User: What chemical problem does this site on a GGDEF domain-containing protein from unclassified Candidatus Tectomicrobia pose for a minibinder?

Target: MDCEVPAAWVNLIDEESGLYNRLHLVHFLTEAFARARRYGGPLSCVLFRVSWWRGLEEIGAPPAEAVSALGRFLLLGVREGDILGRWSDREFLLVAPSTGREDAGRCRKKILDRLAGEPLKLEGGLSVSIRAGEAGLPEDGERLRYPEDLPLLAHERLAAPR

Starting binder: REEQIKKLKESLEELKENIPEDPEERKEYEKQIKFIEKQIKKFEAGDESAFDLTPEDLRVLFKMYRSDNPPVKKVTEALQAVLNNR

Folding the sequences together gives this model.
């Protein structure tokens, strides 16, 4: 096993969440979109936007431990072959090759239902709520010309938990 | 974090020193320079919205990522290093 880690490898992870960082998501999505266009297979993404609360008061910057706990929680819902990463301070993106928008919606629902049934153990009265939206080929094909159209369309579709 | 922002600024200067002659490439290069300058301003101001990209800025980011131009690749990596050091 090679003990040296390439510099590009060390820039793949968002340290706070433990998930892939945005640049890796951009890479993966770009590659997956090119393959879906070339071979005609389905491809979807799910954008999760989180809000952090202490009681009824939304807070701006949760402790790093809370972000890390959320990252581990979201990873439990991720299937082999899909990737999950941190899209922004409060957004996470799931990219799912070989998965249409309807199937991605079922994945989104499963994750949100689990959060509702087994809330994260967070200290200090901290809680989290999640909105999500999905976009995918082939269902959204007329709106998906470039790989970035997937997260942009998913962002348009952010909704309250169902 | 300050060290990563300094490296990002150095990468931006290298990008500015390597402006291509082809008019179409130059046009794209200038959009990328403006995008990076905007991000640096946000980082220096402590702006929490530094991650919140407009649709236009997101398209520039994806194009920078796809670039085979070494100065563009270098500044893209420097940008990611700043973002990872929150």
């Amino acid at each position: 096993m090679d003990c040296e880690v390439p510099a590009a490898w060390v820039n793949l992870i968002d340290e706070e969440s433990g998930l892939y960082n945005r640049l890796h998501l951009v890479h993966f999505l770009t590659e997956a979109f090119a393959r879906a266009r070339r071979y005609g297979g389905p491809l979807s993404c799910v954008l999760f936007r989180v809000s952090w609360w202490r009681g009824l008061e939304e807070i701006g910057a949760p402790p790093a431990e809370a972000v890390s706990a959320l990252g581990r929680f979201l990873l439990l819902g991720v299937r082999e072959g899909d990737i999950l990463g941190r899209w922004s301070d409060r957004e996470f993106l799931l990219v799912a090759p070989s998965t249409g928008r309807e199937d991605a919606g079922r994945c989104r629902k499963k994750i949100l239902d689990r959060l509702a049934g087994e809330p994260l153990k967070l200290e200090g009265g901290l809680s989290v709520s999640i909105r999500a939206g999905e976009a995918g080929l082939p269902e959204d094909g007329e709106r998906l010309r470039y790989p970035e159209d997937l997260p942009l369309l998913a962002h348009e579709r952010l909704a309250a938990p169902r | 974090r300050e060290e990563q922002i300094k490296k990002l600024k150095e990468s931006l200067e290298e990008l500015k020193e390597n402006i291509p002659e082809d008019p179409e490439e130059r046009k794209e290069y200038e959009k990328q320079i403006k995008f990076i300058e905007k991000q640096i301003k946000k980082f220096e101001a402590g702006d929490e919205s530094a991650f919140d990209l407009t649709p236009e800025d997101l398209r520039v980011l994806f194009k920078m990522y796809r670039s085979d131009n070494p100065p563009v690749k270098k500044v893209t990596e420097a940008l990611q290093a700043v973002l990872n050091n929150r």

Expert: It mixes greasy helical surface with charged and polar groups, so a binder must cover hydrocarbon without stranding hydrogen-bonding partners. All structures and binding outcomes here are predictions, with no binder made or assayed. Replaced residues are the binder's; the partners they touch are the target's.

User: What do R59Y and N84R do together?

Expert: R59 forms salt bridges with E148 and D149, and N84 hydrogen-bonds to N21. The variant scores below the starting design, which remains the baseline. It has no reliable pose, so lost charge pairing is only a possible cause.

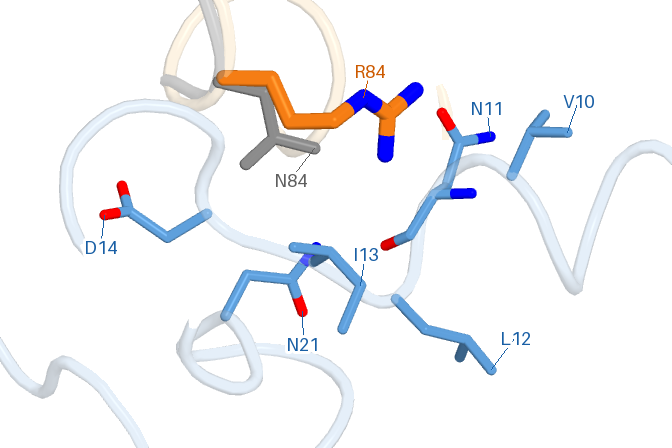
N84R overlaid near target N11, D14 and N21, with old side chains gray, new ones orange and target residues blue. In every panel, a dashed line is a polar contact in that particular model; the text counts only contacts that most of the models share.

User: And F62Y with Y65K?

Expert: F62 nestles among V26, L29, W87, P147 and E148. Y65 covers L23, V26 and H27, hydrogen-bonding to the histidine. This pair scores far below the baseline, and its placement is uncertain. A hydroxyl or a charge may suit this largely greasy surface poorly.

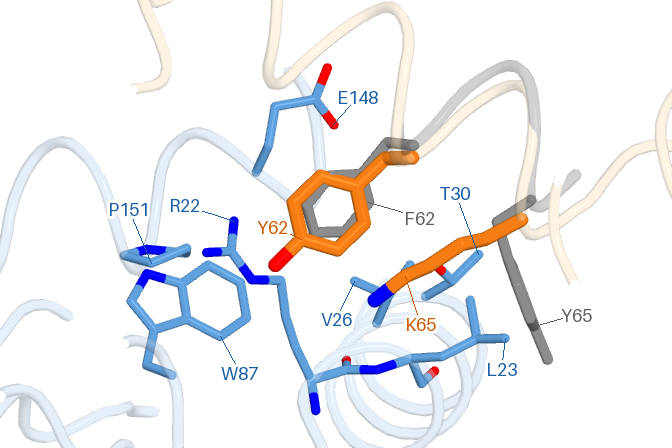
F62Y and Y65K overlaid near target L23, V26 and W87.

User: What about K7Y and L61Y?

Expert: K7 has no lasting contact, while L61 grazes R22 and V26. The variant scores far above the baseline and replaces it. The binder shifts, setting Y7 against V5 and W9, and Y61 against V26; binder Q4 and A81 also reach W9. Broader hydrophobic coverage probably helps, though neither tyrosine can be credited alone.

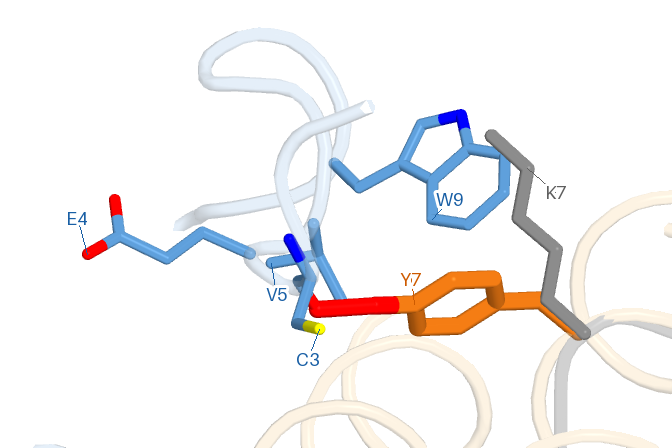
K7Y beside target V5 and W9.

User: How do R59K and Y65E fare?

Expert: R59 now pairs with D149 and touches L152, while Y65 lies over V26, H27 and T30. The result scores far below the baseline, with no dependable pose. Lysine keeps the charge, so I suspect the exchange of a ring for a carboxylate.

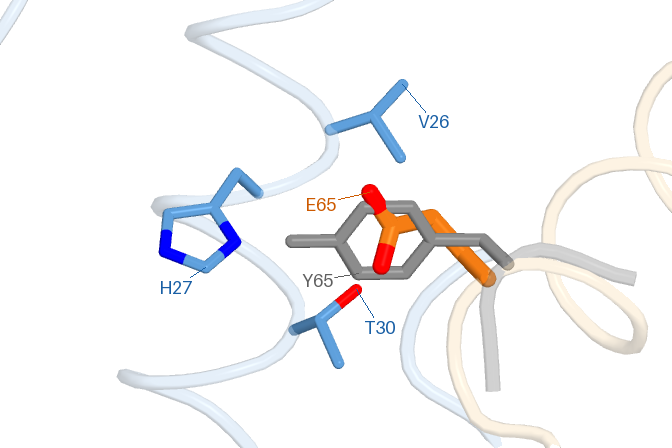
Y65E near target V26, H27 and T30.

User: Suppose we make F62V and N84A.

Expert: F62 fills its pocket by W87; N84 touches L23 and hydrogen-bonds to N21 and the N11 backbone. Together they score far below the baseline, leaving the pose unresolved. Valine may underfill the pocket, and alanine has no side-chain hydrogen bonds to offer.

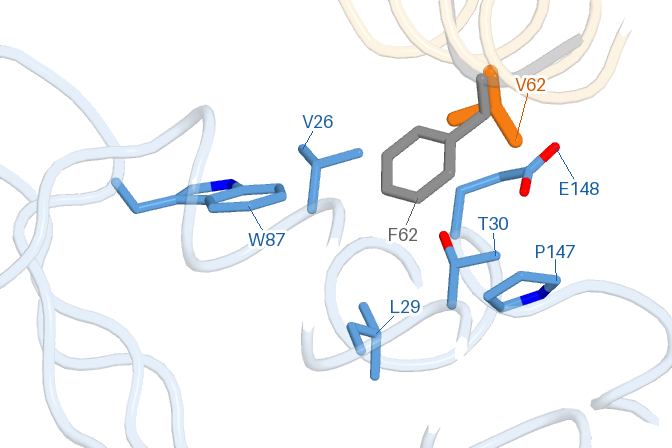
F62V overlaid near target V26, L29 and W87.

User: And L83Q with N84D?

Expert: L83 has no regular partner, and N84 bonds to N11 and N21. This variant scores above the baseline, and both replacements carry forward. Q83 hydrogen-bonds to R22, while D84 keeps the N21 bond despite the like charge of nearby D14. The added polar link may outweigh that repulsion.

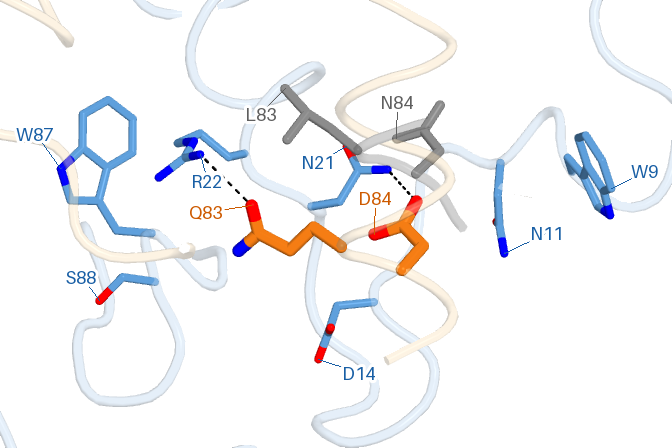
L83Q and N84D near target D14, N21 and R22.

User: What happens with Q4E and Q80L?

Expert: Q4 rests on W9. Q80 touches N21 and L23 and hydrogen-bonds to the L23 backbone. The pair scores below the baseline. E4 and binder Y7 lose W9, and L80 touches L23 without the bond; either change could be responsible.

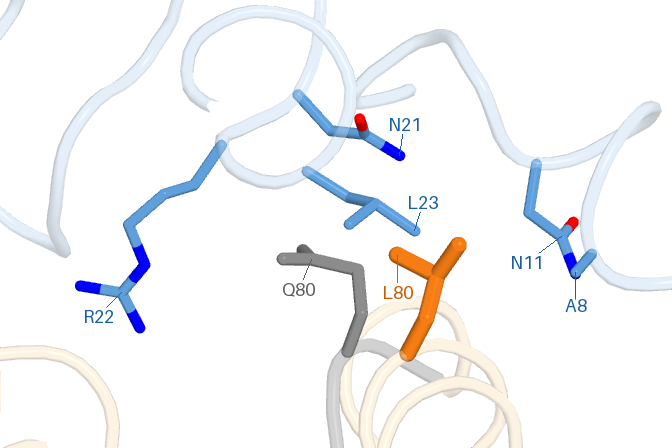
Q80L near target N21 and L23.

User: And F51N alone?

Expert: F51 leans on D89, with its backbone bonded to R22. Asparagine scores above the baseline and is kept. It preserves those contacts and adds a hydrogen bond to D89. This charged patch plausibly suits an amide better than a bulky ring.

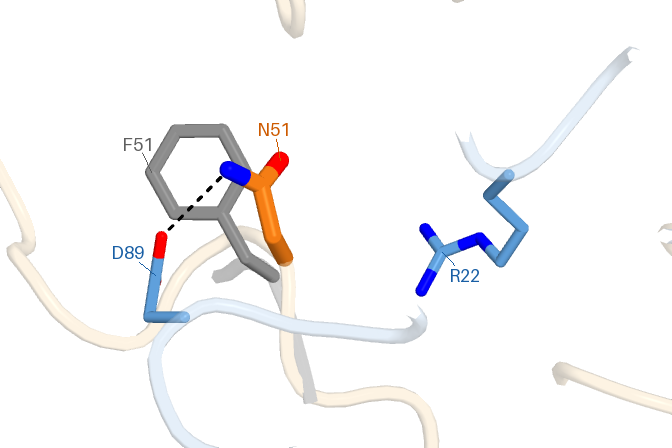
F51N beside target R22 and D89.

User: What of Y65F with Q80I?

Expert: Besides packing, Y65 hydrogen-bonds to H27 and Q80 to the L23 backbone. The variant scores far below the baseline. F65 still covers V26, H27 and T30, and I80 touches L23, but both bonds vanish, as does binder N51's hold on D89. Packing alone seems insufficient here.

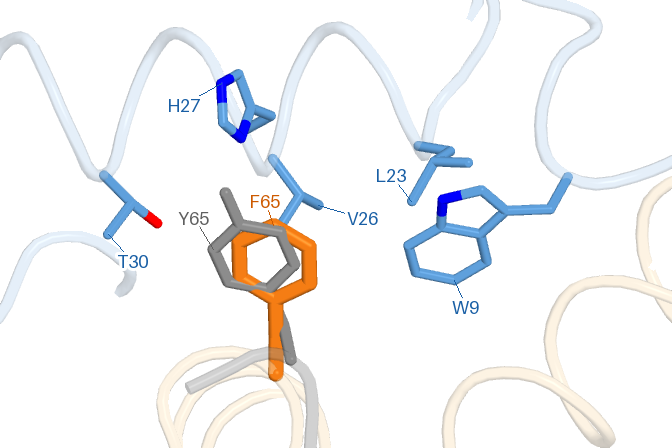
Y65F near target V26, H27 and T30.

User: How about L12V and E77Y?

Expert: L12 makes no steady contact, and E77 only brushes V10. Scoring above the baseline, this variant takes its place. Y77 settles against V5, V10 and L23, and binder Y7 and E14 reach M1. V12 touches no target residue consistently, so the ring on that greasy patch is the likelier cause.

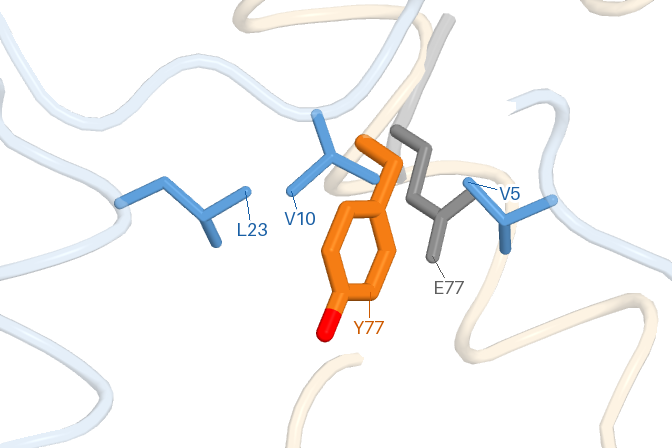
E77Y among target V5, V10 and L23.

User: And Q4M with N51M?

Expert: Q4 lies on W9, while N51 now touches S88 and hydrogen-bonds to R22 and D89. These score below the baseline. M4 retains W9; M51 meets target R86 and S88 but keeps only its backbone bond to R22. Binder contacts with M1 and C3 also drop away, leaving the cause unclear.

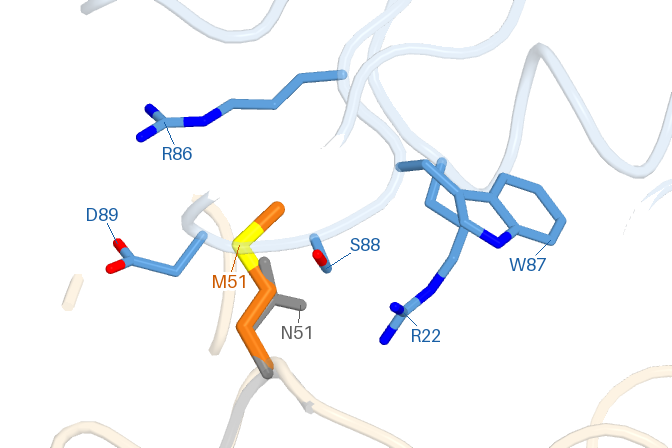
N51M near target R22, R86, S88 and D89.

User: What do F62A and A78N give?

Expert: F62 occupies the pocket by W87, and A78 sits against W9. The combination scores far below the baseline and yields no trustworthy pose. Alanine probably leaves a cavity, while asparagine may crowd W9.

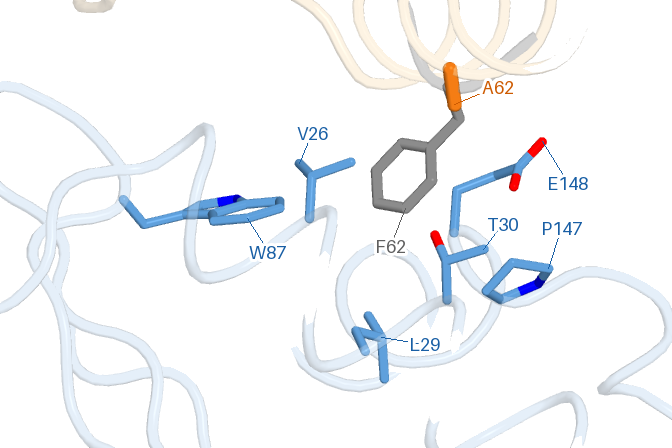
F62A overlaid near target V26, L29 and W87.

User: And Y77F with Q83L?

Expert: Y77 covers V5, V10 and L23; Q83 by now just skims D89. This variant scores far below the baseline. The binder moves, and neither new side chain holds a target contact. Y77 showed no hydrogen bond, so its contacts do not explain why a hydroxyl would matter, and Q83L may contribute.

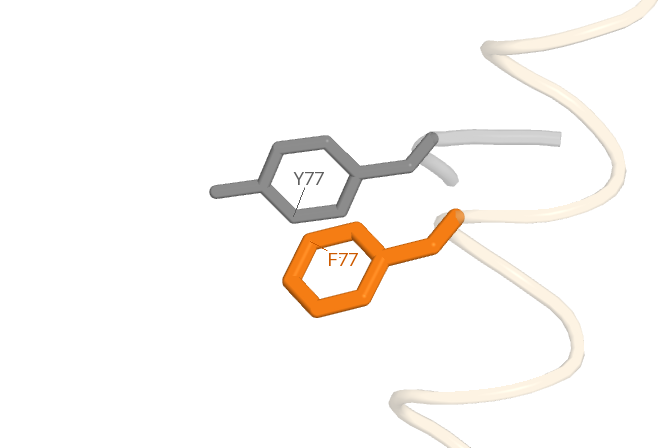
Y77F, with no target residue close enough to draw.

User: What about R26K with N51M?

Expert: Binder R26 has no steady partner, and N51 bonds to R22 and D89. The variant scores about level with the baseline, which stays. K26 gains no contact, M51 again meets target R86 and S88, and binder D52 bonds to the D89 backbone. N51's side-chain bonds thus look dispensable, hinting that Q4M caused the earlier drop.

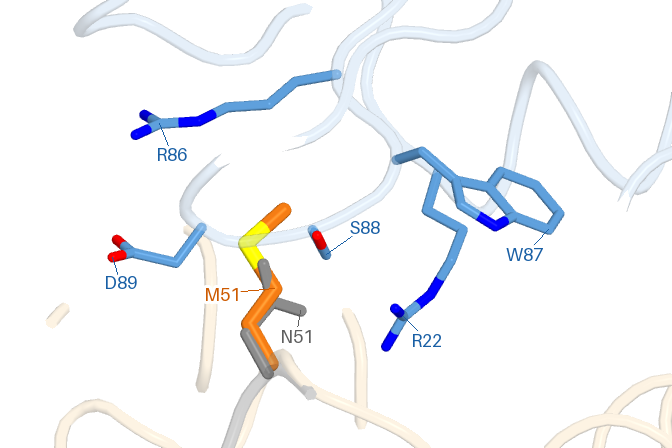
N51M beside target R22, R86, S88 and D89.

User: And Q80A by itself?

Expert: Q80 touches N21 and L23, bonding to the latter's backbone. Alanine scores below the baseline. It still touches L23 but, like leucine and isoleucine, loses the bond and the N21 contact, suggesting that the amide matters.

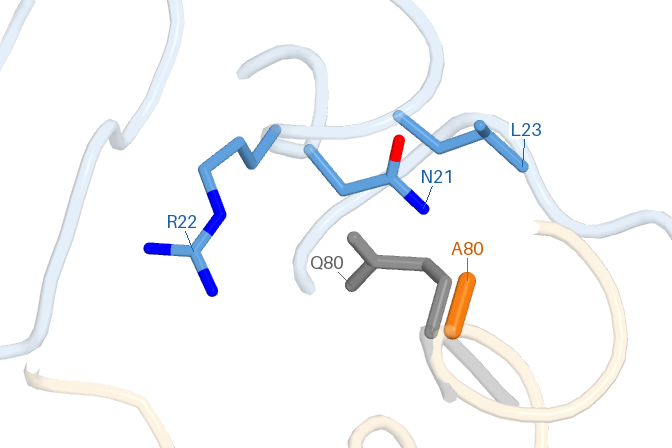
Q80A near target N21 and L23.

User: How do L53V and R86Q turn out?

Expert: L53 rests against R22. Binder R86 forms salt bridges with E16 and D89, despite lying near the target's own R86. The pair scores far below the baseline. V53 scarcely reaches R22, and Q86 merely grazes D89. Lost charge pairing and shorter reach may both contribute.

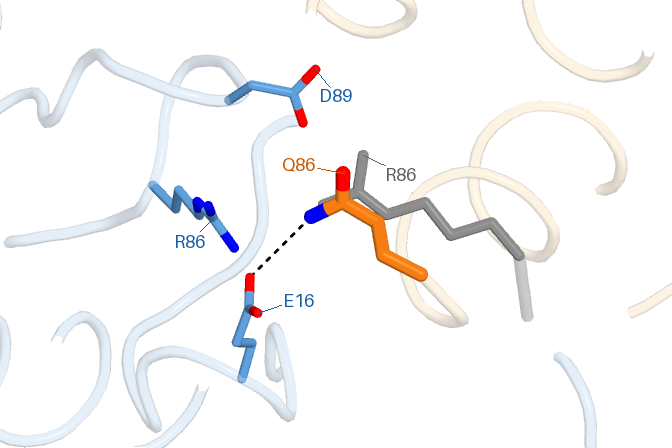
Binder R86Q near target E16, R86 and D89.

User: Which design is best overall, and what does this target want?

Expert: The best carries K7Y, L12V, F51N, L61Y, E77Y, L83Q and N84D, and scores far above the start in predicted binding.

Final binder: REEQIKYLKESVEELKENIPEDPEERKEYEKQIKFIEKQIKKFEAGDESANDLTPEDLRVYFKMYRSDNPPVKKVTYALQAVQDNR

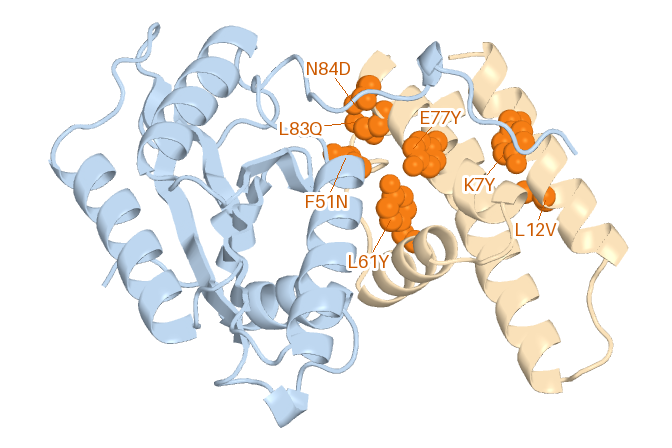
The final complex, target pale blue and binder pale orange, with changed side chains as orange spheres.

The predictions favor an aromatic center: binder F62 in the pocket of target V26, L29 and W87, Y65 bonded to H27, and Y61 on V26. Binder Y7 and Y77 extend that coverage to target M1, V5, W9 and V10, with Q4 and a small A78 against W9.

Around these, they favor polar partners: binder Q80 for the target's L23 backbone, D84 for N21, R59 and R66 for D149 and E148, and R86 for E16 and D89. Binder position 51 accepts asparagine or methionine.

They argue against shrinking F62, putting a charge at 65, making 80 nonpolar or neutralizing binder R86. Most of these lessons come from paired replacements, so the individual contributions remain inferences.